# Antibody recognition of a helical site on FlgN

This site on the flagella synthesis protein FlgN from Liquorilactobacillus poses a mixed chemical problem. Its helices display leucines, valines and isoleucines alongside glutamines and charged residues, so an antibody Fv has to cover nonpolar surface without stranding polar groups away from water.

Target sequence: MQETEFQVQLKKFSRILKREKQFLIKDQAEELLALVAQKEQFVPLLQNYEGEISADTRQLLRQIKVQQVENTLLTQQAIGYQKMLMAAVKANLKNPAGTYSKNAEVFDTQRTAMIDREV

Starting Fv: VH: EVQLVESGGGLVQPGRSLRLSCTASGFSVSKYFMSWVRQAPGKGLEWVAEIKSKLKIVHTEYAESVKGRFTISRDDSKSIVYLQMNSLRTEDTALYYCTRIGFPIDDEPSEHSIGMDVWGKGTTVTVSS VL: DIQMTQSPSSVSASVGDRVTITCRASQSVSVLLNWYQQKPGKAPKLLIYAADILQSGVPSRFSGSGSGTDFTLTISSLQPEDFASYFCQQGQSYPRTFGGGTKVEME

Here is the predicted structure of the unmutated complex.
């Protein structure tokens, strides 16, 4: 993959992460689940790119890193809220936190792949 | 200018209560995670509590050493974050800082630090007989 | 809870020296690791967030590195204003935790 194509893919991923932030702020759990498959498509791209990393590409990677960390913080809050609700109702019923936990697992995998690449 | 100013510290006896206030200016408190961090004399930094406002639900988190005794809250209309400290102990003696985590929680794209990017000067709490 | 172990606890150095401070987490914090500077009688000041990103206004002689459990703060050429205490802090999980601090003193 050439650097220019990599940049196009990074911009697509950035838009997905920005949408994820909006869904986290608005507590839109079904919309978050729909993003899981889209985010998973970028994991191999991020792990396997070995081409040139120009200043522009490094800036895109940095912006993505910051957005992923923000989304992690928002996800921690969402999971903590669901755990609080379960405790309050002594929940031996449905588990609403499952949606946010699944998104957190996908997010951590994608974020780890990005951040562990030296920039 | 972005600024945080703590107040309400003082000398109190063990078992008593105290309420700290953190007045914010230059930004909207409701858009940020806000925290209290304390520092005992000659010691390091200890995270105490954190609060985020949502439209309907306020989320809070606490250090284990203060759970059940301390309550973080805020009044968005006054731009104040509070720390209610009940059942104070001598080990609660510290300089208490109010902090902002440098990322607004809103729909707008933004440039952020994600760390505690604004700190007050702190207010001293001394718990002693 | 994630424990943050910081080393060394103190270092004596001269202006112009390269200073390296390490921070180790008891479990992975990914890159949610921040560095703060604190001078005597002052509030802490954010230097680095997300392991390696400089806060606005921080001189480029400061740099951070690491991910997972092992992190480093480096001052490439120590200046007189850099004599201070330095703290790492993880944001991966609650409770947020700080390292024990490193005091950088004039030799």

All structures and binding effects here are computed, and only experiments could confirm them. Numbering is sequential along each chain and follows no antibody scheme. Binder residues are labelled heavy or light, and all others belong to FlgN. Each trial is built on and compared with the template, the best design so far.

## Heavy CDR2 and light CDR3

Trial 1, heavy p.Lys54Ile, is predicted to be very helpful. The CDR2 lysine has no stable partner, whereas isoleucine rests against the target's Ile25, Leu74 and Gln77. Replacing a charge with hydrocarbon beside this largely nonpolar patch probably outweighs the loss of contact between heavy Phe33 and Gln77, and between heavy Ile105 and Ile25. The variant becomes the template.

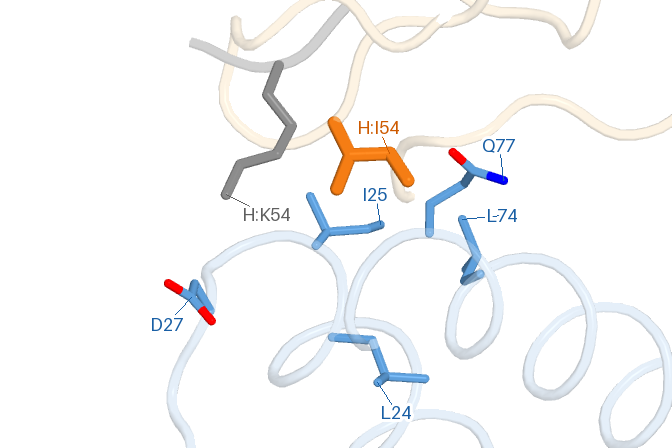
Heavy p.Lys54Ile, with the old side chain gray, the new one orange, and target Leu24, Ile25, Asp27, Leu74 and Gln77 blue. In every panel, a dashed line is a polar contact in that particular model; the description keeps to bonds found in a majority of the models.

In trial 2, light p.Gln92Leu is predicted to be harmful. Either CDR3 residue makes a backbone hydrogen bond to Gln76, and heavy Phe33 even regains Gln77, so the contacts do not explain the decline. The template keeps glutamine.

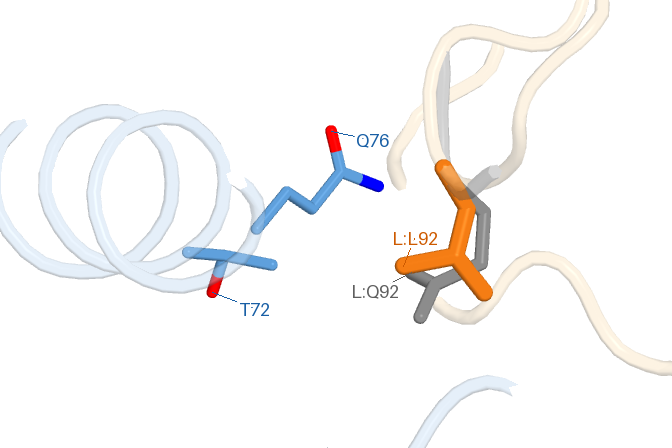
Light p.Gln92Leu near target Thr72 and Gln76, with the old binder overlaid on the new pose.

## Heavy CDR3 and the nonpolar face

Heavy p.Phe103Arg, trial 3, is predicted to be very harmful. Phenylalanine lies across Glu70, Leu73 and Leu74, while the arginine variant cannot be placed reliably on the target. Despite the nearby glutamate, a flexible cation seems a poor substitute for a ring covering leucines. The template is unchanged.

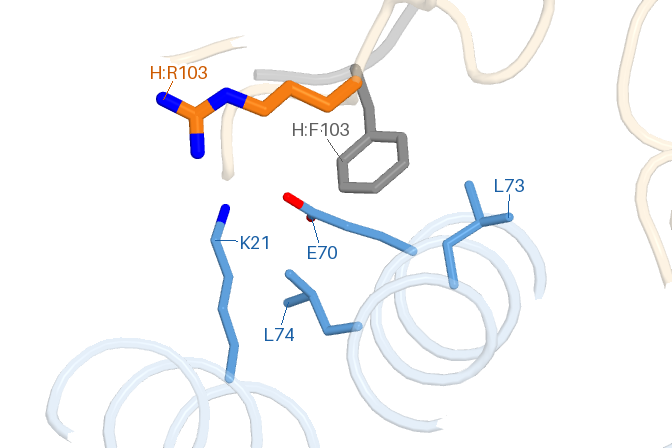
Heavy p.Phe103Arg with target Lys21, Glu70, Leu73 and Leu74.

Trial 4 combines heavy p.Ile105Ser + p.Ile114Val and is predicted to be strongly harmful. In the template, heavy Ile105 grazes Lys21, Ile25 and Leu74, and heavy Ile114 covers Val66, Val69 and Glu70. The variant has no trustworthy binding geometry and is dropped. Both mutations remove hydrocarbon, a plausible cause, but their effects cannot be separated.

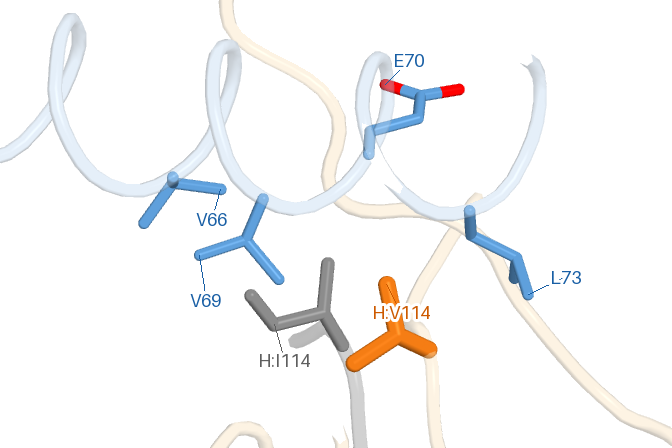
Heavy p.Ile114Val with target Val66, Val69, Glu70 and Leu73.

## The loops around target Ile25, Gln76 and Gln77

For trial 5, heavy p.Leu55Gly + light p.Gly91Leu, the predicted effect is helpful. Heavy Leu55 leans on Ile25 and Lys26; glycine instead forms a backbone-to-backbone hydrogen bond with Ile25, perhaps thanks to its conformational freedom. Light Leu91 preserves its predecessor's backbone bond to Gln76 and adds nonpolar contact with Leu73. Heavy Ile105 also settles against Ile25, and heavy Ile114 against Leu73. Neither mutation is tested alone, and both enter the template.

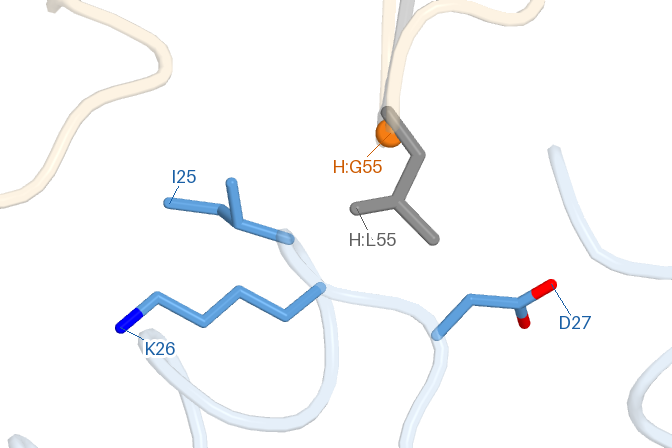
Heavy p.Leu55Gly beside target Ile25, Lys26 and Asp27.

Trial 6, heavy p.Lys52Val, is predicted to be harmless, with no clear gain. This CDR2 lysine lies along Gln77 and hydrogen-bonds to it, whereas valine hardly reaches it. A new contact between light Tyr94 and Gln76 may compensate, or the bond may be worth little in competition with water. The template stays as it is.

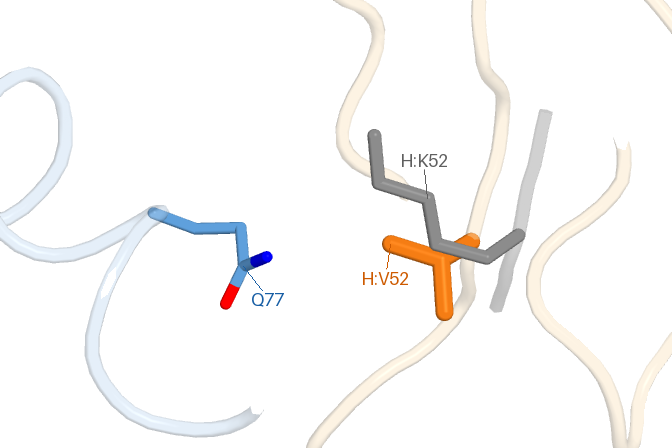
Heavy p.Lys52Val beside target Gln77.

Heavy p.Pro104Gly + light p.Arg96Gln, the CDR3 pair of trial 7, is predicted to be harmful. Proline's backbone hydrogen bond to Lys21 fades to a faint contact with glycine, and arginine's bond to Gln76 disappears with the shorter glutamine. Light Ile53 gains Lys65, but heavy Phe33 leaves Leu73 and heavy Ile105 leaves Leu74. A looser loop or the missing bonds could be responsible, and neither mutation is kept.

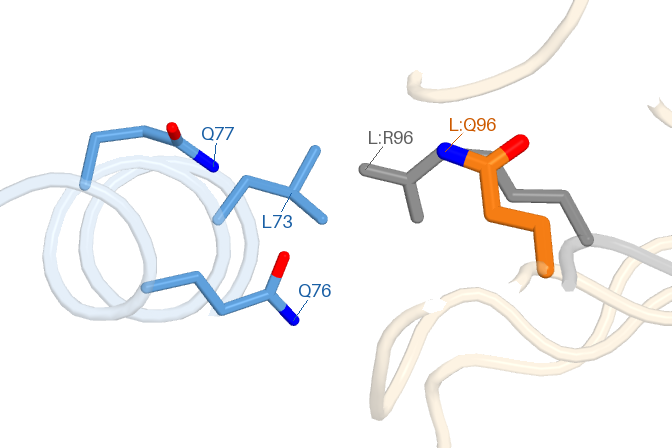
Light p.Arg96Gln with target Leu73, Gln76 and Gln77.

## The charged and polar rim

In trial 8, light p.Ser30Leu + p.Asp52Ser is predicted to be very harmful. In CDR1, serine has no lasting contact and leucine only brushes Arg111. In CDR2, aspartate's salt bridge to Lys65 becomes a hydrogen bond from neutral serine. Heavy Phe103 gains Lys21, while heavy Phe33 and heavy Ile105 lose Leu74. Lost charge pairing is a plausible cause, though this trial cannot isolate it. The pair is discarded.

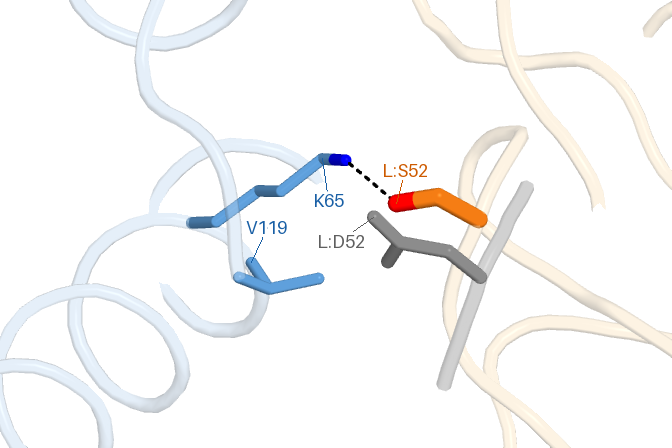
Light p.Asp52Ser with target Lys65 and Val119.

Trial 9 introduces heavy p.His112Arg + light p.Ile53Gln, with a harmful predicted effect. The CDR3 histidine sits against Glu70 and hydrogen-bonds to it; arginine, despite its complementary charge, merely skims Val66. In light CDR2, glutamine contacts Arg62 as isoleucine does. Heavy Pro104 loses its bond to Lys21, and light Tyr94 its packing against Gln77. Histidine's fit may matter more than added charge, but either mutation could contribute, and neither is retained.

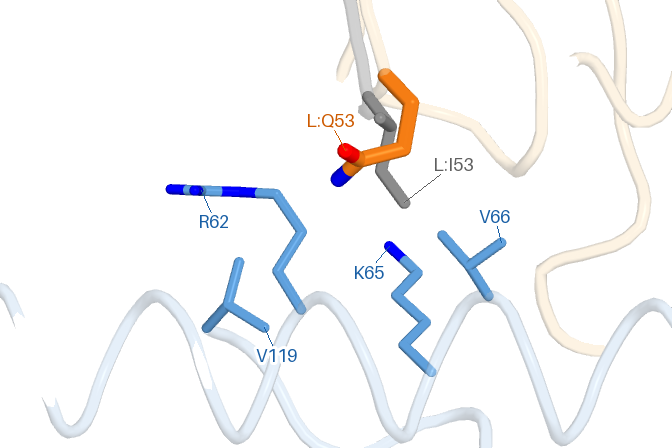
Light p.Ile53Gln among target Arg62, Lys65, Val66 and Val119.

Light p.Tyr94Gly is predicted to be harmful in trial 10. The CDR3 tyrosine offers Gln77 both a ring surface and a hydrogen bond, and glycine supplies neither. Heavy Ile57 and heavy His59 pick up Tyr81, but heavy Phe33 and heavy Ile105 lose Leu74, and heavy Ile114 loses Leu73. Tyrosine may therefore help seat the heavy chain too, and it stays.

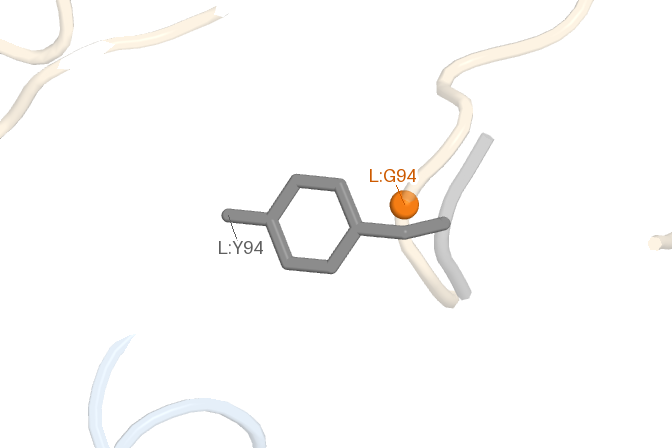
Light p.Tyr94Gly, with the old binder overlaid on the new pose and no target residue near enough to draw.

## Heavy CDR1 and target Leu73 and Leu74

Trial 11, heavy p.Phe33Tyr + light p.Ile53Val, is predicted to be harmless but no improvement. The CDR1 phenylalanine's contacts with Leu73 and Leu74 give way to a hydrogen bond from tyrosine to the Leu73 backbone. Light Ile53 rests on Arg62, while the smaller valine only grazes Arg62 and Val66. Light Tyr49 gains Val66, and light Tyr94 loses its packing against Gln77. These exchanges may cancel out, and the template stands.

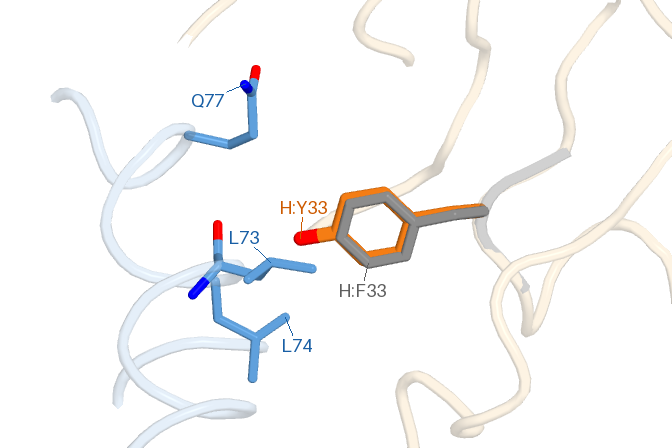
Heavy p.Phe33Tyr with target Leu73, Leu74 and Gln77.

With heavy p.Phe33Trp, trial 12 is predicted to be strongly harmful. Tryptophan keeps Leu73 but exchanges Leu74 for Gln77. Heavy Ile54 and heavy Ile105 also lose Leu74, and heavy His59 loses its packing against Gln77. The larger ring probably disturbs its neighbours' fit, so the template retains phenylalanine.

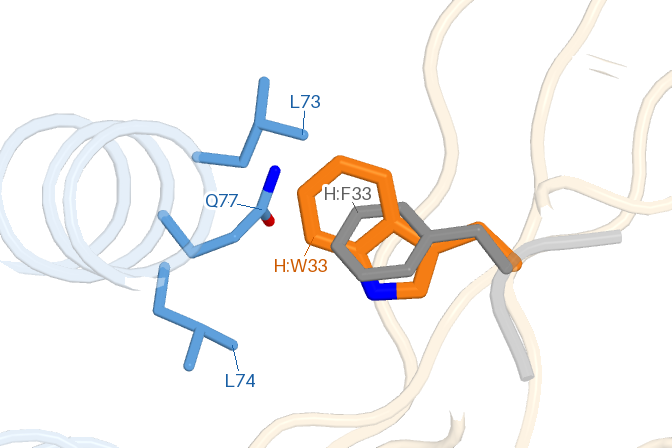
Heavy p.Phe33Trp with target Leu73, Leu74 and Gln77.

## Heavy CDR3 and the CDR2 loops

In trial 13, heavy p.Asp106Thr is predicted to be harmless, leaving the design about level. The CDR3 aspartate only brushes Lys21 and Ile25, while threonine makes a backbone hydrogen bond to Lys21. The negative charge appears dispensable here, but the mutation is not adopted.

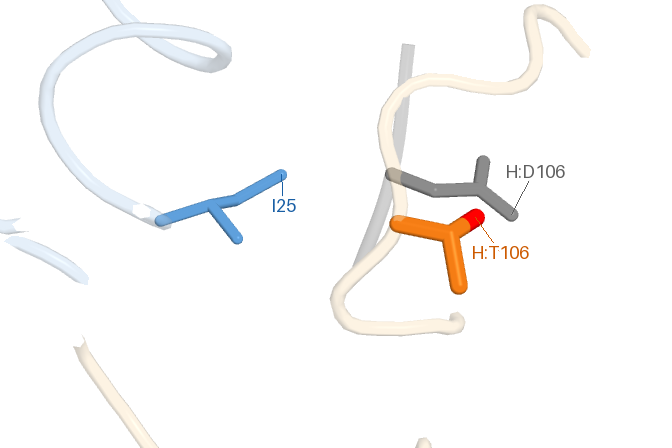
Heavy p.Asp106Thr beside target Ile25.

Light p.Ile53Trp, trial 14, is predicted to be very harmful. Tryptophan preserves isoleucine's contact with Arg62 and adds Val66, while light Tyr94 no longer lies against Gln77. That same loss is tolerated in trial 11, so the contacts explain little. The bulky ring may simply fit poorly, and isoleucine stays.

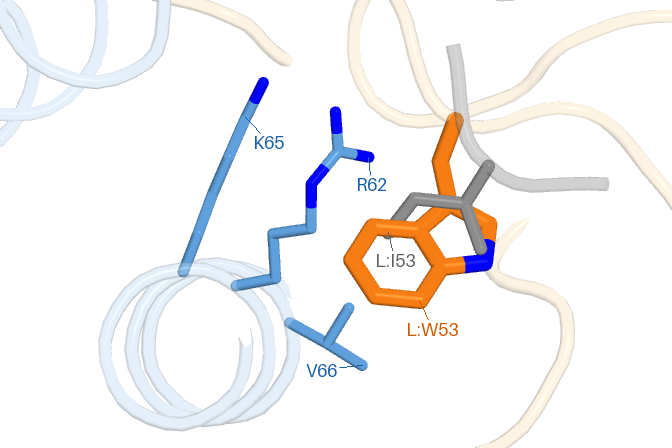
Light p.Ile53Trp with target Arg62, Lys65 and Val66.

Trial 15 tests light p.Asp52Ser alone, and it is predicted to be very harmful. The salt bridge to Lys65 again becomes a hydrogen bond, and heavy Ile105 loses Ile25. This mutation is thus sufficient for a decline like that of trial 8, suggesting that Lys65 needs a negatively charged partner. Aspartate is retained.

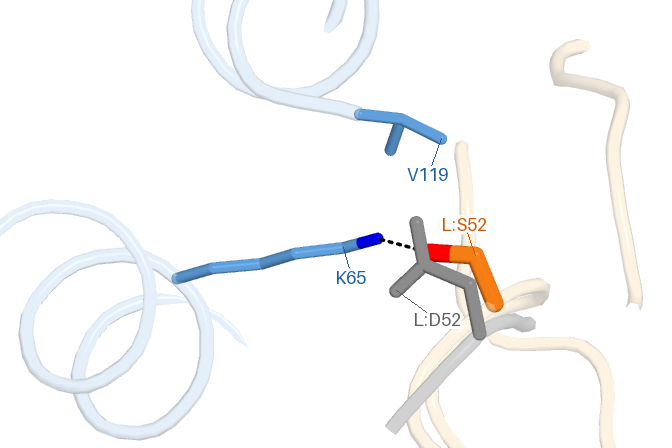
Light p.Asp52Ser beside target Lys65 and Val119.

Heavy p.Lys52Val + p.Ile114Pro is predicted to be helpful in trial 16. Valine again gives up lysine's hydrogen bond and scarcely meets Gln77. Proline keeps isoleucine's contacts with Val66, Val69 and Glu70 but releases Leu73, while heavy Ile105 gains a backbone hydrogen bond to Lys21. Since valine alone is neutral in trial 6, the gain points to proline, possibly in cooperation with valine. Its ring may hold CDR3 in a suitable shape. Both mutations join the template.

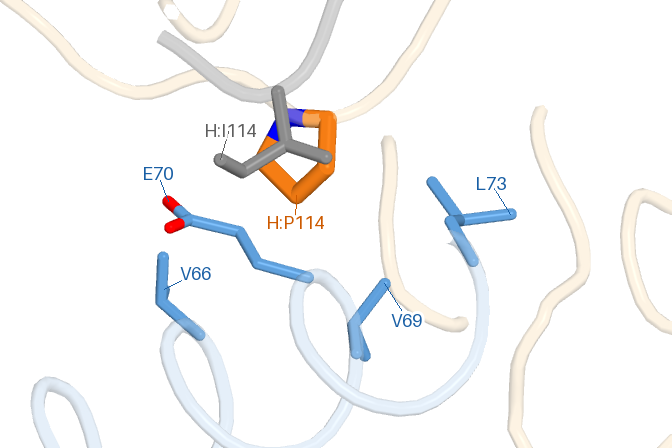
Heavy p.Ile114Pro with target Val66, Val69, Glu70 and Leu73.

## The whole interface

The best design overall comes from trial 16 and is predicted to be far better than the start. It carries heavy p.Lys52Val + p.Lys54Ile + p.Leu55Gly + p.Ile114Pro and light p.Gly91Leu.

Final Fv: VH: EVQLVESGGGLVQPGRSLRLSCTASGFSVSKYFMSWVRQAPGKGLEWVAEIVSIGKIVHTEYAESVKGRFTISRDDSKSIVYLQMNSLRTEDTALYYCTRIGFPIDDEPSEHSPGMDVWGKGTTVTVSS VL: DIQMTQSPSSVSASVGDRVTITCRASQSVSVLLNWYQQKPGKAPKLLIYAADILQSGVPSRFSGSGSGTDFTLTISSLQPEDFASYFCQQLQSYPRTFGGGTKVEME

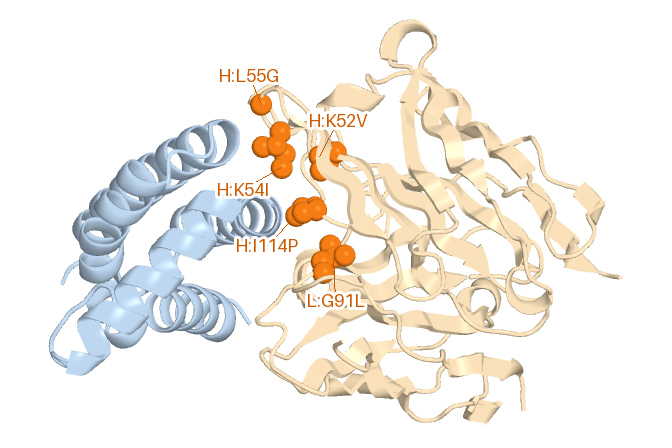
The final complex, with the target pale blue, the binder pale orange, and side chains that differ from the start as orange spheres.

The predictions favor a closely fitted nonpolar centre over Ile25, Leu73 and Leu74, with isoleucine at heavy 54 and phenylalanine-sized rings at heavy 33 and heavy 103. Heavy Ile105, heavy Gly55 and light Leu91 also suit this region, though their support comes from paired mutations. Over Val66, Val69 and Glu70, the favored design places a compact, rigid proline at heavy 114.

Around that centre, the predictions favor specific polar partners, most clearly acidic light Asp52 for Lys65, followed by light Tyr94 for Gln77. Paired trials also support keeping heavy His112 for Glu70, light Arg96 for Gln76 and heavy Pro104 for its backbone bond to Lys21. Heavy 52 and heavy 106 tolerate the substitutions tried.

The predictions disfavor positive charge at heavy 54 or heavy 103, tryptophan at heavy 33 or light 53, leucine at light 92, and shrinking heavy 105 and heavy 114 together to serine and valine. Matching shape and charge appears to matter more on this surface than adding bulk.